# A helical minibinder against a Bacteroidota prolyl isomerase

Our target is a peptidyl-prolyl cis-trans isomerase from Bacteroidota.

Target sequence: MKNIHLTFLFFGLLFFASCNKDDALSPTDQLKKDIQIIEEYLADNNLVADSTASGLRYIIDVEGTGNHPNLNDNVTIHYKGYYTDGEVFDQTTGSPRTFPLNNLIEGWKEGLQLFKKDGKGVLLIPSALGYGSRPPGGIRSNAVLIFDIEVVGF

Starting binder: DDDDDDYDDLQFMFSAMILFYNKIEQVIELLKKGDFEEAKKLLEKIKKDFEEFLEELEERLEEREEKKRKRKKKQ

Folding the sequences together gives this model.
């Protein structure tokens, strides 16, 4: 029970039964919900994405050149991370950022290995491959994450 | 099992540090552009998000301490 619920108490008395929608979903049911959210987003935006066995969806807009990175690489990327409603939660603002790939969220570990140098595209990430149900501050719980990606190098 | 929990906590911490570092970079860019009111608003949001991070971190620490106490009782 979160303290934010004081503002929901006067609404919560009216909507209490409907506020249980996301509570206690099994990992399998949460993944199914997240994939449905991604598919609806793709349809609403007239986008077609490829998928992987994990439930990750991806779009490669610019193939790039050379090899794919592996988990031992440091990857240099531009990115913009946002939710399905368009709210941005994280992005590069000038210079690209370099990260050790193996330290990143699971959706990036898998997804960035699908890109090549100078590749561009989109990752659509179910919450289990993102920040899950207990994210750091400033990230929505159980959120589908969408990233516009440019791999500068590795 | 304890190693998995420690790794999860380290990833949680690392993810948070990346997010805050990027937000600080955004503040610096706003200040360079002279967008001082937007820089102030972003700093206030960073502070709020950091408070939420600290609350989650504290909950994780309490969970680890409770696990240690339960393990000692079983031994």
């Amino acid at each position: 029970m979160k303290n934010i619920h004081l503002t929901f108490l006067f609404f919560g008395l009216l909507f209490f039964a409907s506020c249980n929608k996301d509570d206690a979903l099994s990992p399998t049911d949460q993944l199914k919900k997240d994939i449905q959210i991604i598919e609806e987003y793709l349809a609403d935006n007239n986008l077609v994405a490829d998928s992987t066995a994990s439930g990750l969806r991806y779009i490669i807009d610019v193939e790039g050149t050379g090899n794919h990175p592996n988990l031992n690489d440091n990857v240099t990327i531009h990115y913009k991370g946002y939710y399905t409603d368009g709210e941005v939660f994280d992005q590069t603002t000038g210079s690209p950022r370099t990260f050790p790939l193996n330290n990143l969220i699971e959706g990036w570990k898998e997804g960035l290995q699908l890109f090549k140098k100078d590749g561009k595209g989109v990752l659509l990430i179910p919450s289990a491959l993102g920040y899950g149900s207990r994210p750091p501050g400033g990230i929505r719980s159980n959120a589908v994450l969408i990233f516009d990606i440019e791999v500068v190098g590795f | 099992d304890d190693d998995d929990d420690d790794y999860d906590d380290l990833q949680f911490m690392f993810s948070a540090m990346i997010l805050f570092y990027n937000k600080i970079e955004q503040v610096i860019e706003l200040l360079k552009k002279g967008d001082f009111e937007e820089a102030k608003k972003l700093l206030e949001k960073i502070k709020k998000d950091f408070e939420e991070f600290l609350e989650e971190l504290e909950e994780r620490l309490e969970e680890r301490e409770e696990k240690k106490r339960k393990r000692k009782k079983k031994q």

Every structure and every effect we discuss comes from computational prediction rather than measurement.

## The binder's N-terminus and the target's Arg134 loop

Consider Asp1→Ser + Tyr7→Arg. The binder's Asp1 has no lasting contact, and Tyr7 only grazes the target's Asn102 and Lys109. Relative to the starting design, predicted affinity is raised, and this becomes the running best. Neither new residue engages the target, so the contacts leave the gain unexplained.

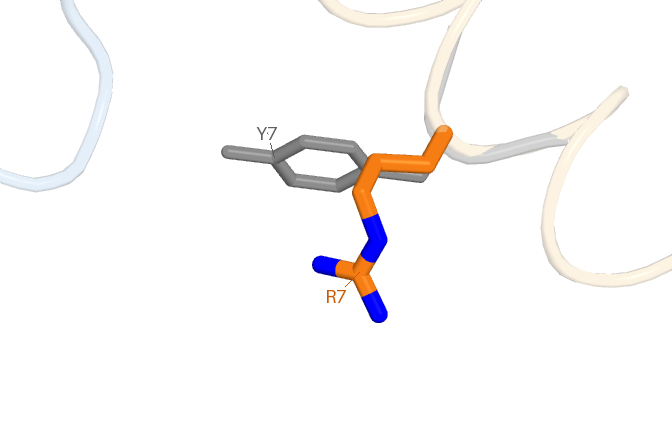
Tyr7→Arg, with the old side chain gray and the new one orange; target residues are blue in close-ups, though none is near enough here. Throughout, dashed lines are the polar contacts of just the one model drawn; the discussion ignores those that don't recur across predictions.

On helix 2 we take Glu55→Gln + Glu59→Asn + Arg60→Tyr. Glu55 is out of contact, Glu59 brushes the target's Arg134, and Arg60 hydrogen-bonds to that arginine's backbone despite their like charges. All told, the variant is predicted to bind far more weakly. It has no reliable placement; losing the hydrogen bond and two acids may both contribute.

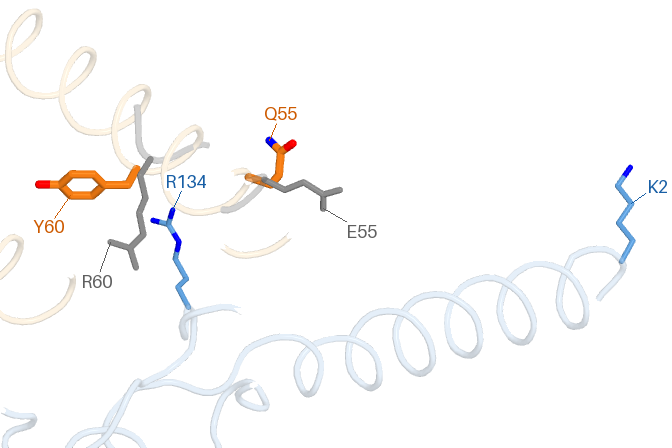
Glu55→Gln + Arg60→Tyr, with the target's Lys2 and Arg134.

Now Phe12→Leu + Asp49→Gly. Phe12 rests on the target's Pro135 and Pro136, and Asp49 on its Gly137 and Gly138. In this binder, the pair impairs predicted binding. Leu12 reaches only Pro136, and Gly49 hardly meets the glycines. Thinner coverage of this loop probably costs more than new contacts from the binder's Phe53 and Glu59 return.

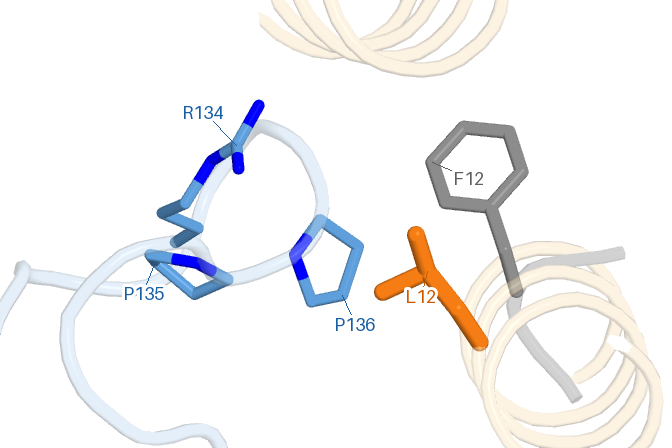
Phe12→Leu, with the target's Arg134, Pro135 and Pro136.

We try Ala16→Gly + Glu29→Met, where Ala16 skims the target's Pro136 and Glu29 makes no steady contact. Modelled binding rises, and both replacements are carried forward. Their own contacts stay much the same, but the binder's Phe14 now packs against the target's Phe99, Pro100 and Leu104, while Gln11 and Lys23 lose hydrogen bonds to the target's backbone. Perhaps helix 1 settles differently and buries more nonpolar surface.

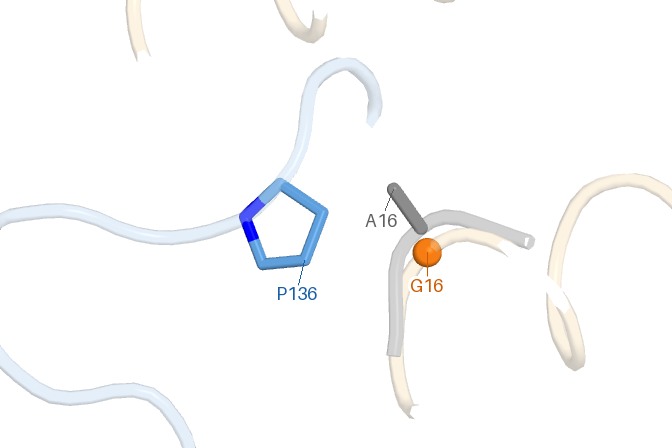
Ala16→Gly, with the target's Pro136.

## The nonpolar face of helix 1 and its neighbors

Next comes Phe14→Leu + Glu56→Gln. Phe14 covers the patch we just met, plus the target's Asn103, and Glu56 lies along the target's Arg134 in a salt bridge. As a result, much predicted affinity is lost. The binder's position becomes uncertain. Glutamine keeps glutamate's shape without its charge, so the salt bridge is one suspect, though the ring goes too.

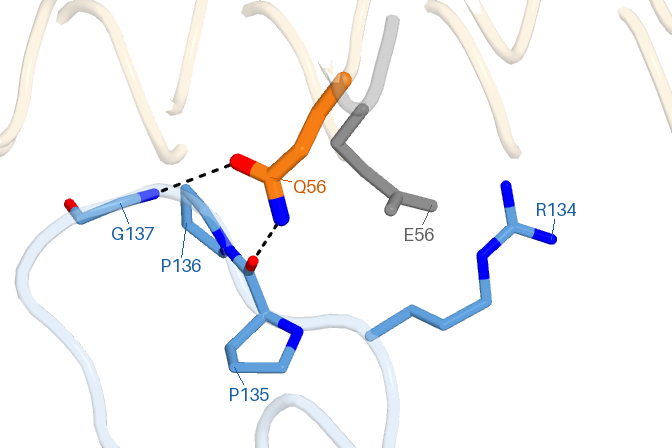
Glu56→Gln, with the target's Arg134 through Gly137.

Consider Leu19→Tyr + Asp49→Glu. Leu19 sits against the target's Asp90 and Ile139, and Asp49 against its two loop glycines. Relative to the running best, predicted affinity is sharply lowered. Glu49 keeps its partners, while Tyr19 spreads onto Gly137 and Gly138 as well. More contact need not mean better fit: the ring may crowd the loop.

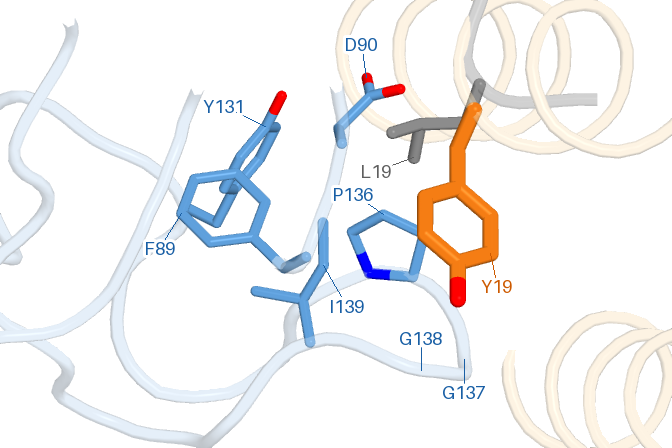
Leu19→Tyr, with target residues including Asp90, Gly137, Gly138 and Ile139.

Take Phe53→Tyr + Glu56→Pro + Glu59→Lys. Phe53 leans on the target's Pro136, and in the running best both glutamates pair with its Arg134. All told, this variant is expected to bind much more weakly. No dependable pose emerges. Two salt bridges become impossible, and proline, lacking a backbone NH, may also disrupt helix 2.

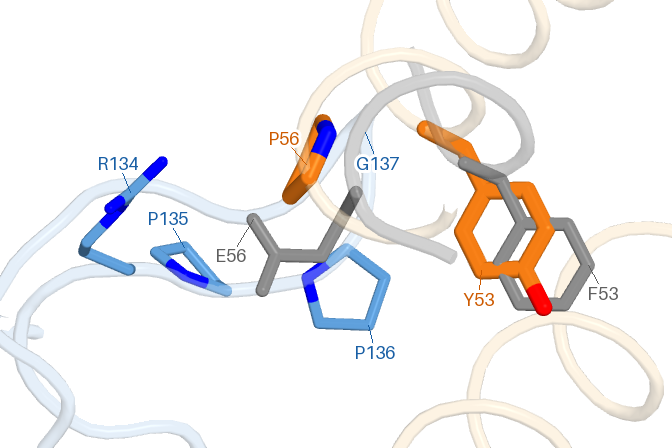
Phe53→Tyr + Glu56→Pro, with the target's Arg134 through Gly137.

Then Glu25→Asp + Phe53→Leu, where Glu25 just reaches the target's Thr93 and Phe53 covers its Pro136. Introduced together, they impair modelled binding. Asp25 stays marginal, Leu53 only skims Pro136 and Gly137, and the binder's Phe14 leaves its nonpolar patch. Aromatic rings stack well on proline, which leucine may be unable to match.

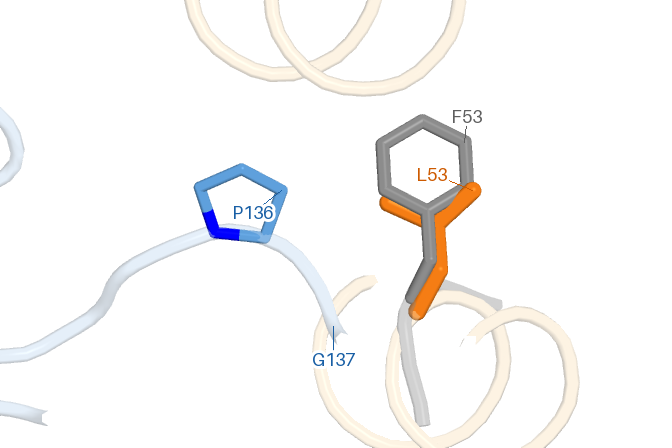
Phe53→Leu, with the target's Pro136 and Gly137.

We try Ile18→Leu + Glu63→Asp. Ile18 meets the target's Phe99, and Glu63 forms a salt bridge with its Arg134. Computed binding drops steeply. Both contacts survive, but the binder's Phe14 loses the target's Phe99 and Pro100. Even these conservative changes in branching and reach may shift how the helices sit.

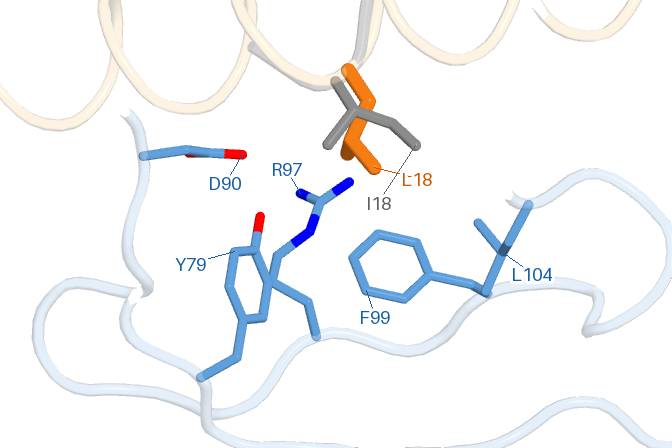
Ile18→Leu, with target residues including Tyr79, Phe99 and Leu104.

## Around the target's proline pair

Now Phe12→Gln + Glu59→Ser, replacing the ring on the target's Pro135 and Pro136 and an acid paired with its Arg134. As a result, a great deal of predicted affinity is lost. Gln12 leaves the prolines and merely brushes the target's Tyr131 and Arg134, Ser59 hydrogen-bonds to Arg134, and the binder's Phe14 again slips off its patch. A flexible amide seems a poor substitute for the ring.

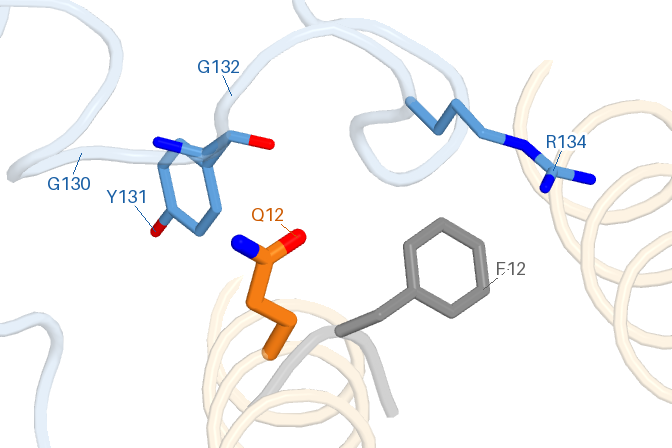
Phe12→Gln, with the target's Gly130, Tyr131, Gly132 and Arg134.

Consider Met13→Ile + Met17→Gln + Glu59→Lys. Neither methionine holds the target, while Glu59 has its salt bridge to the target's Arg134. Relative to the running best, predicted affinity is raised, and we keep all three. Ile13 and Gln17 stay clear of the target, and Lys59 hardly touches Arg134. The contacts do not explain the gain, but this particular salt bridge appears dispensable.

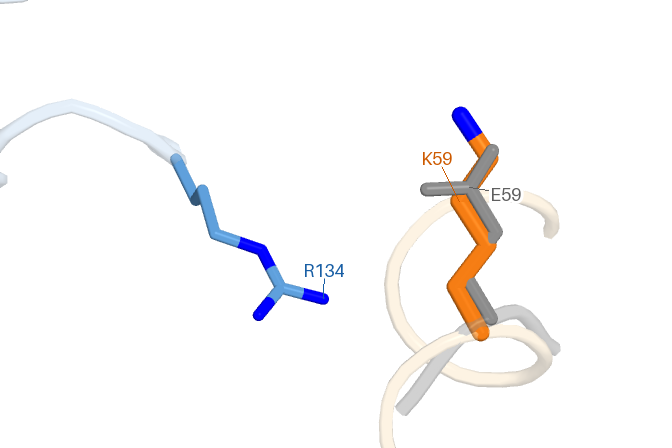
Glu59→Lys, with the target's Arg134.

Next is Phe12→Trp + Tyr21→Phe. Phe12 lies on the proline pair, and Tyr21 along the target's Arg97. All told, the variant is predicted to bind more weakly. Both positions keep their packing, and Trp12 even adds a hydrogen bond to the backbone of the target's Arg134. The larger ring or the missing hydroxyl could be responsible; the contacts cannot tell us.

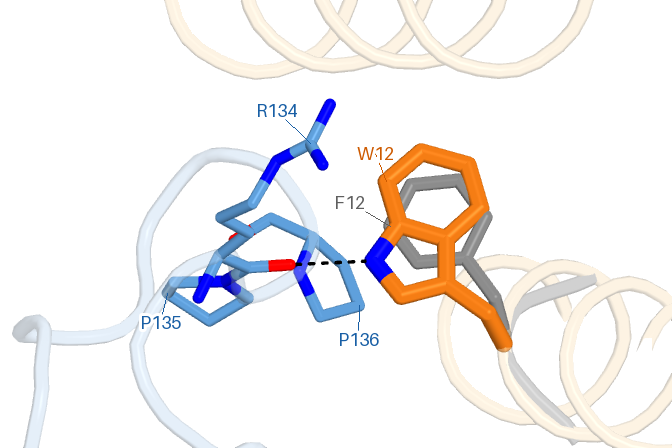
Phe12→Trp, with the target's Arg134, Pro135 and Pro136.

Take Phe12→Tyr + Phe20→Arg + Lys59→Met. Phe12 covers the prolines, while Phe20 and Lys59 graze the target's Gly137 and Arg134 respectively. Together they severely impair predicted binding. Tyr12 retains both prolines, Met59 stays marginal and Arg20 loses touch. The binder's Phe53 also leaves the target's Pro136, and Gln11 loses a hydrogen bond to its Glu106, hinting at disturbed packing between the helices.

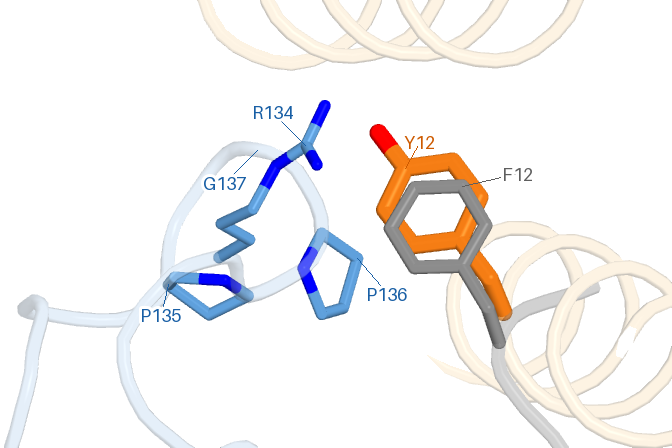
Phe12→Tyr, with the target's Arg134 through Gly137.

## The target's strands and the adjoining loops

We try Phe12→His + Asn22→Tyr + Glu63→Asp. Phe12 holds the prolines and Glu63 the target's Arg134, while Asn22 hydrogen-bonds to the target's Tyr79, Asp90, Arg97 and the backbone of Gln91. Modelled binding falls a long way. The pose is too uncertain to read. Asparagine's compact amide both donates and accepts hydrogen bonds, a role tyrosine probably cannot fill here, though we cannot separate the three changes.

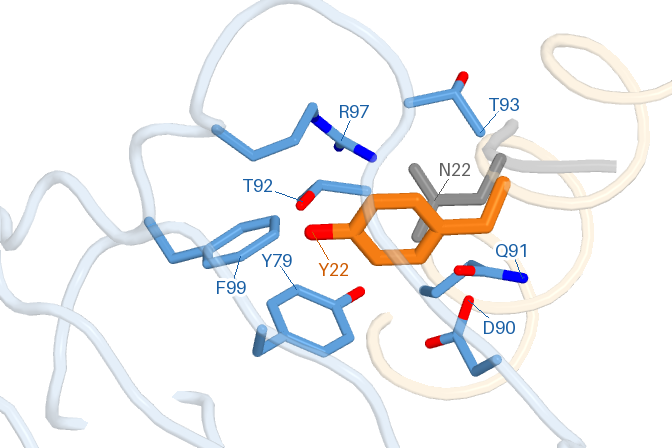
Asn22→Tyr, with target residues including Tyr79, Asp90, Gln91 and Arg97.

Now Phe14→Val + Glu25→Asp. Phe14 spans the target's Phe99, Pro100, Asn103 and Leu104, and Glu25 brushes its Thr93. Predicted affinity is neither clearly gained nor lost, so the running best stands. Val14 keeps only Asn103, but Asp25 finds a salt bridge to the target's Arg97. Either that compensates, or the ring matters less than its contacts suggest. This points tentatively to Glu56 and Phe53 in the earlier steps that paired them with changes at 14 and 25.

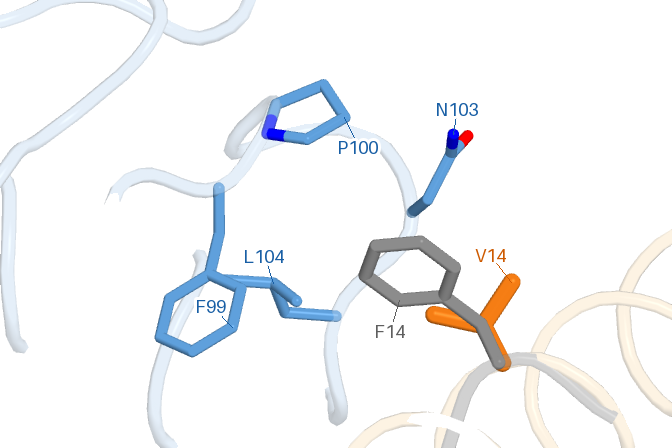
Phe14→Val, with the target's Phe99, Pro100, Asn103 and Leu104.

Consider Lys23→Ile + Asp49→Ser. In the running best, Lys23 hydrogen-bonds to the backbone of the target's Phe89, and Asp49 lies against its Gly137 and Gly138. Predicted affinity is greatly lowered. Ile23, whose side chain cannot hydrogen-bond, loses contact, and Ser49 scarcely reaches the glycines. These losses plausibly outweigh new packing of the binder's Asn22 on the target's Asp90.

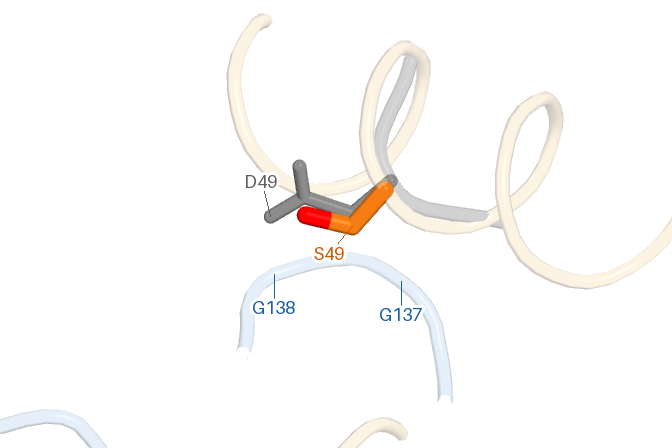
Asp49→Ser, with the target's Gly137 and Gly138.

Take Gly16→Tyr + Lys23→Tyr + Glu52→Thr. Gly16 skims the target's Pro136, Lys23 bonds to its Phe89 backbone, and Glu52 grazes its loop glycines. All told, this variant is expected to bind far more weakly. It finds no trustworthy placement. A ring at 16 may collide with the loop, and the lysine's amino group is gone too.

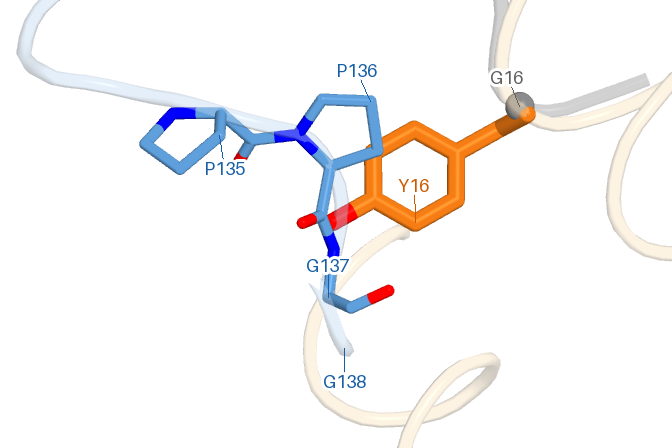
Gly16→Tyr, with the target's Pro135 through Gly138.

Then Ile18→Gln + Phe53→Leu, at residues resting on the target's Phe99 and Pro136 respectively. The pair impairs computed binding. Gln18 still meets Phe99, but Leu53 again hardly reaches the loop. The binder's Asn22 gains packing on the target's Asp90, while Gln11 loses its bond to the target's Glu106. The repeated decline with Leu53 suggests a preference for the ring, although a polar residue at 18 may contribute.

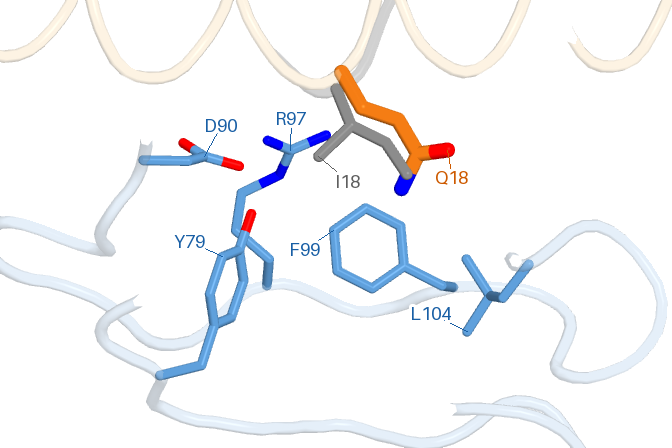
Ile18→Gln, with target residues including Tyr79, Phe99 and Leu104.

We try Phe12→Arg + Leu19→Phe. Phe12 sits on the prolines, and Leu19 among the target's Asp90, Pro136 and Ile139. Modelled binding drops sharply. No clear pose remains. Arginine would bring positive charge near the target's Arg134, and phenylalanine, like tyrosine before it, may be too bulky at 19.

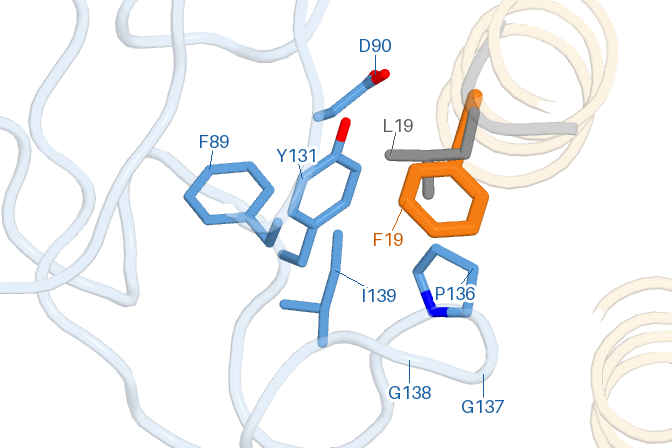
Leu19→Phe, with target residues including Asp90, Tyr131, Pro136 and Ile139.

## What this target wants

The best design carries Asp1→Ser + Tyr7→Arg + Met13→Ile + Ala16→Gly + Met17→Gln + Glu29→Met + Glu59→Lys. It is predicted to bind far better than the start, with a confidently modelled interface.

Final binder: SDDDDDRDDLQFIFSGQILFYNKIEQVIMLLKKGDFEEAKKLLEKIKKDFEEFLEELEKRLEEREEKKRKRKKKQ

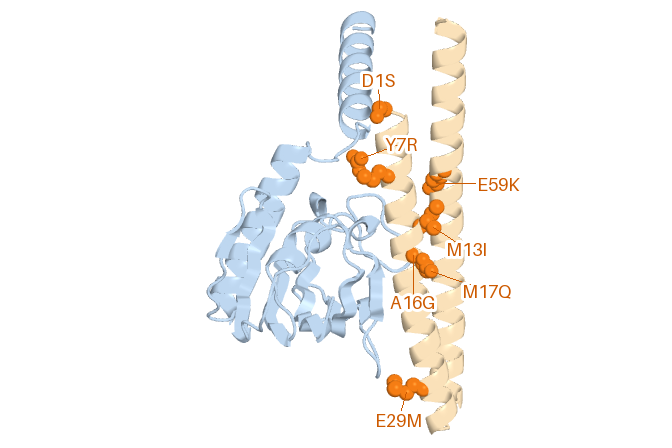
The final complex, with the target pale blue, the binder pale orange and side chains that differ from the start as orange spheres.

The gains come from replacements at or outside the edge of the interface. Since every step changes several residues, preferences at single positions remain inferences.

On the target's Arg134 to Ile139 loop, the predictions favor phenylalanine at binder positions 12 and 53 against the prolines, leucine at 19, aspartate at 49 against the glycines, and very little side chain at 16. Around Arg134 itself, they favor Glu56 and Glu63 for salt bridges and Arg60 for a backbone hydrogen bond, while 59 needs no acid.

Along helix 1, they favor Ile18 on the target's Phe99, Tyr21 on its Arg97, Asn22 in its network of hydrogen bonds, and Lys23 reaching the Phe89 backbone. The binder's Gln11 and Ser15 also make contacts but are never varied. Phe14 covers a nonpolar patch, although valine is tolerated there alongside Asp25.

The predictions argue against bulky rings at 16, 19 and 22, against removing the charge at 56, and against giving up the phenylalanines that cover the target's prolines.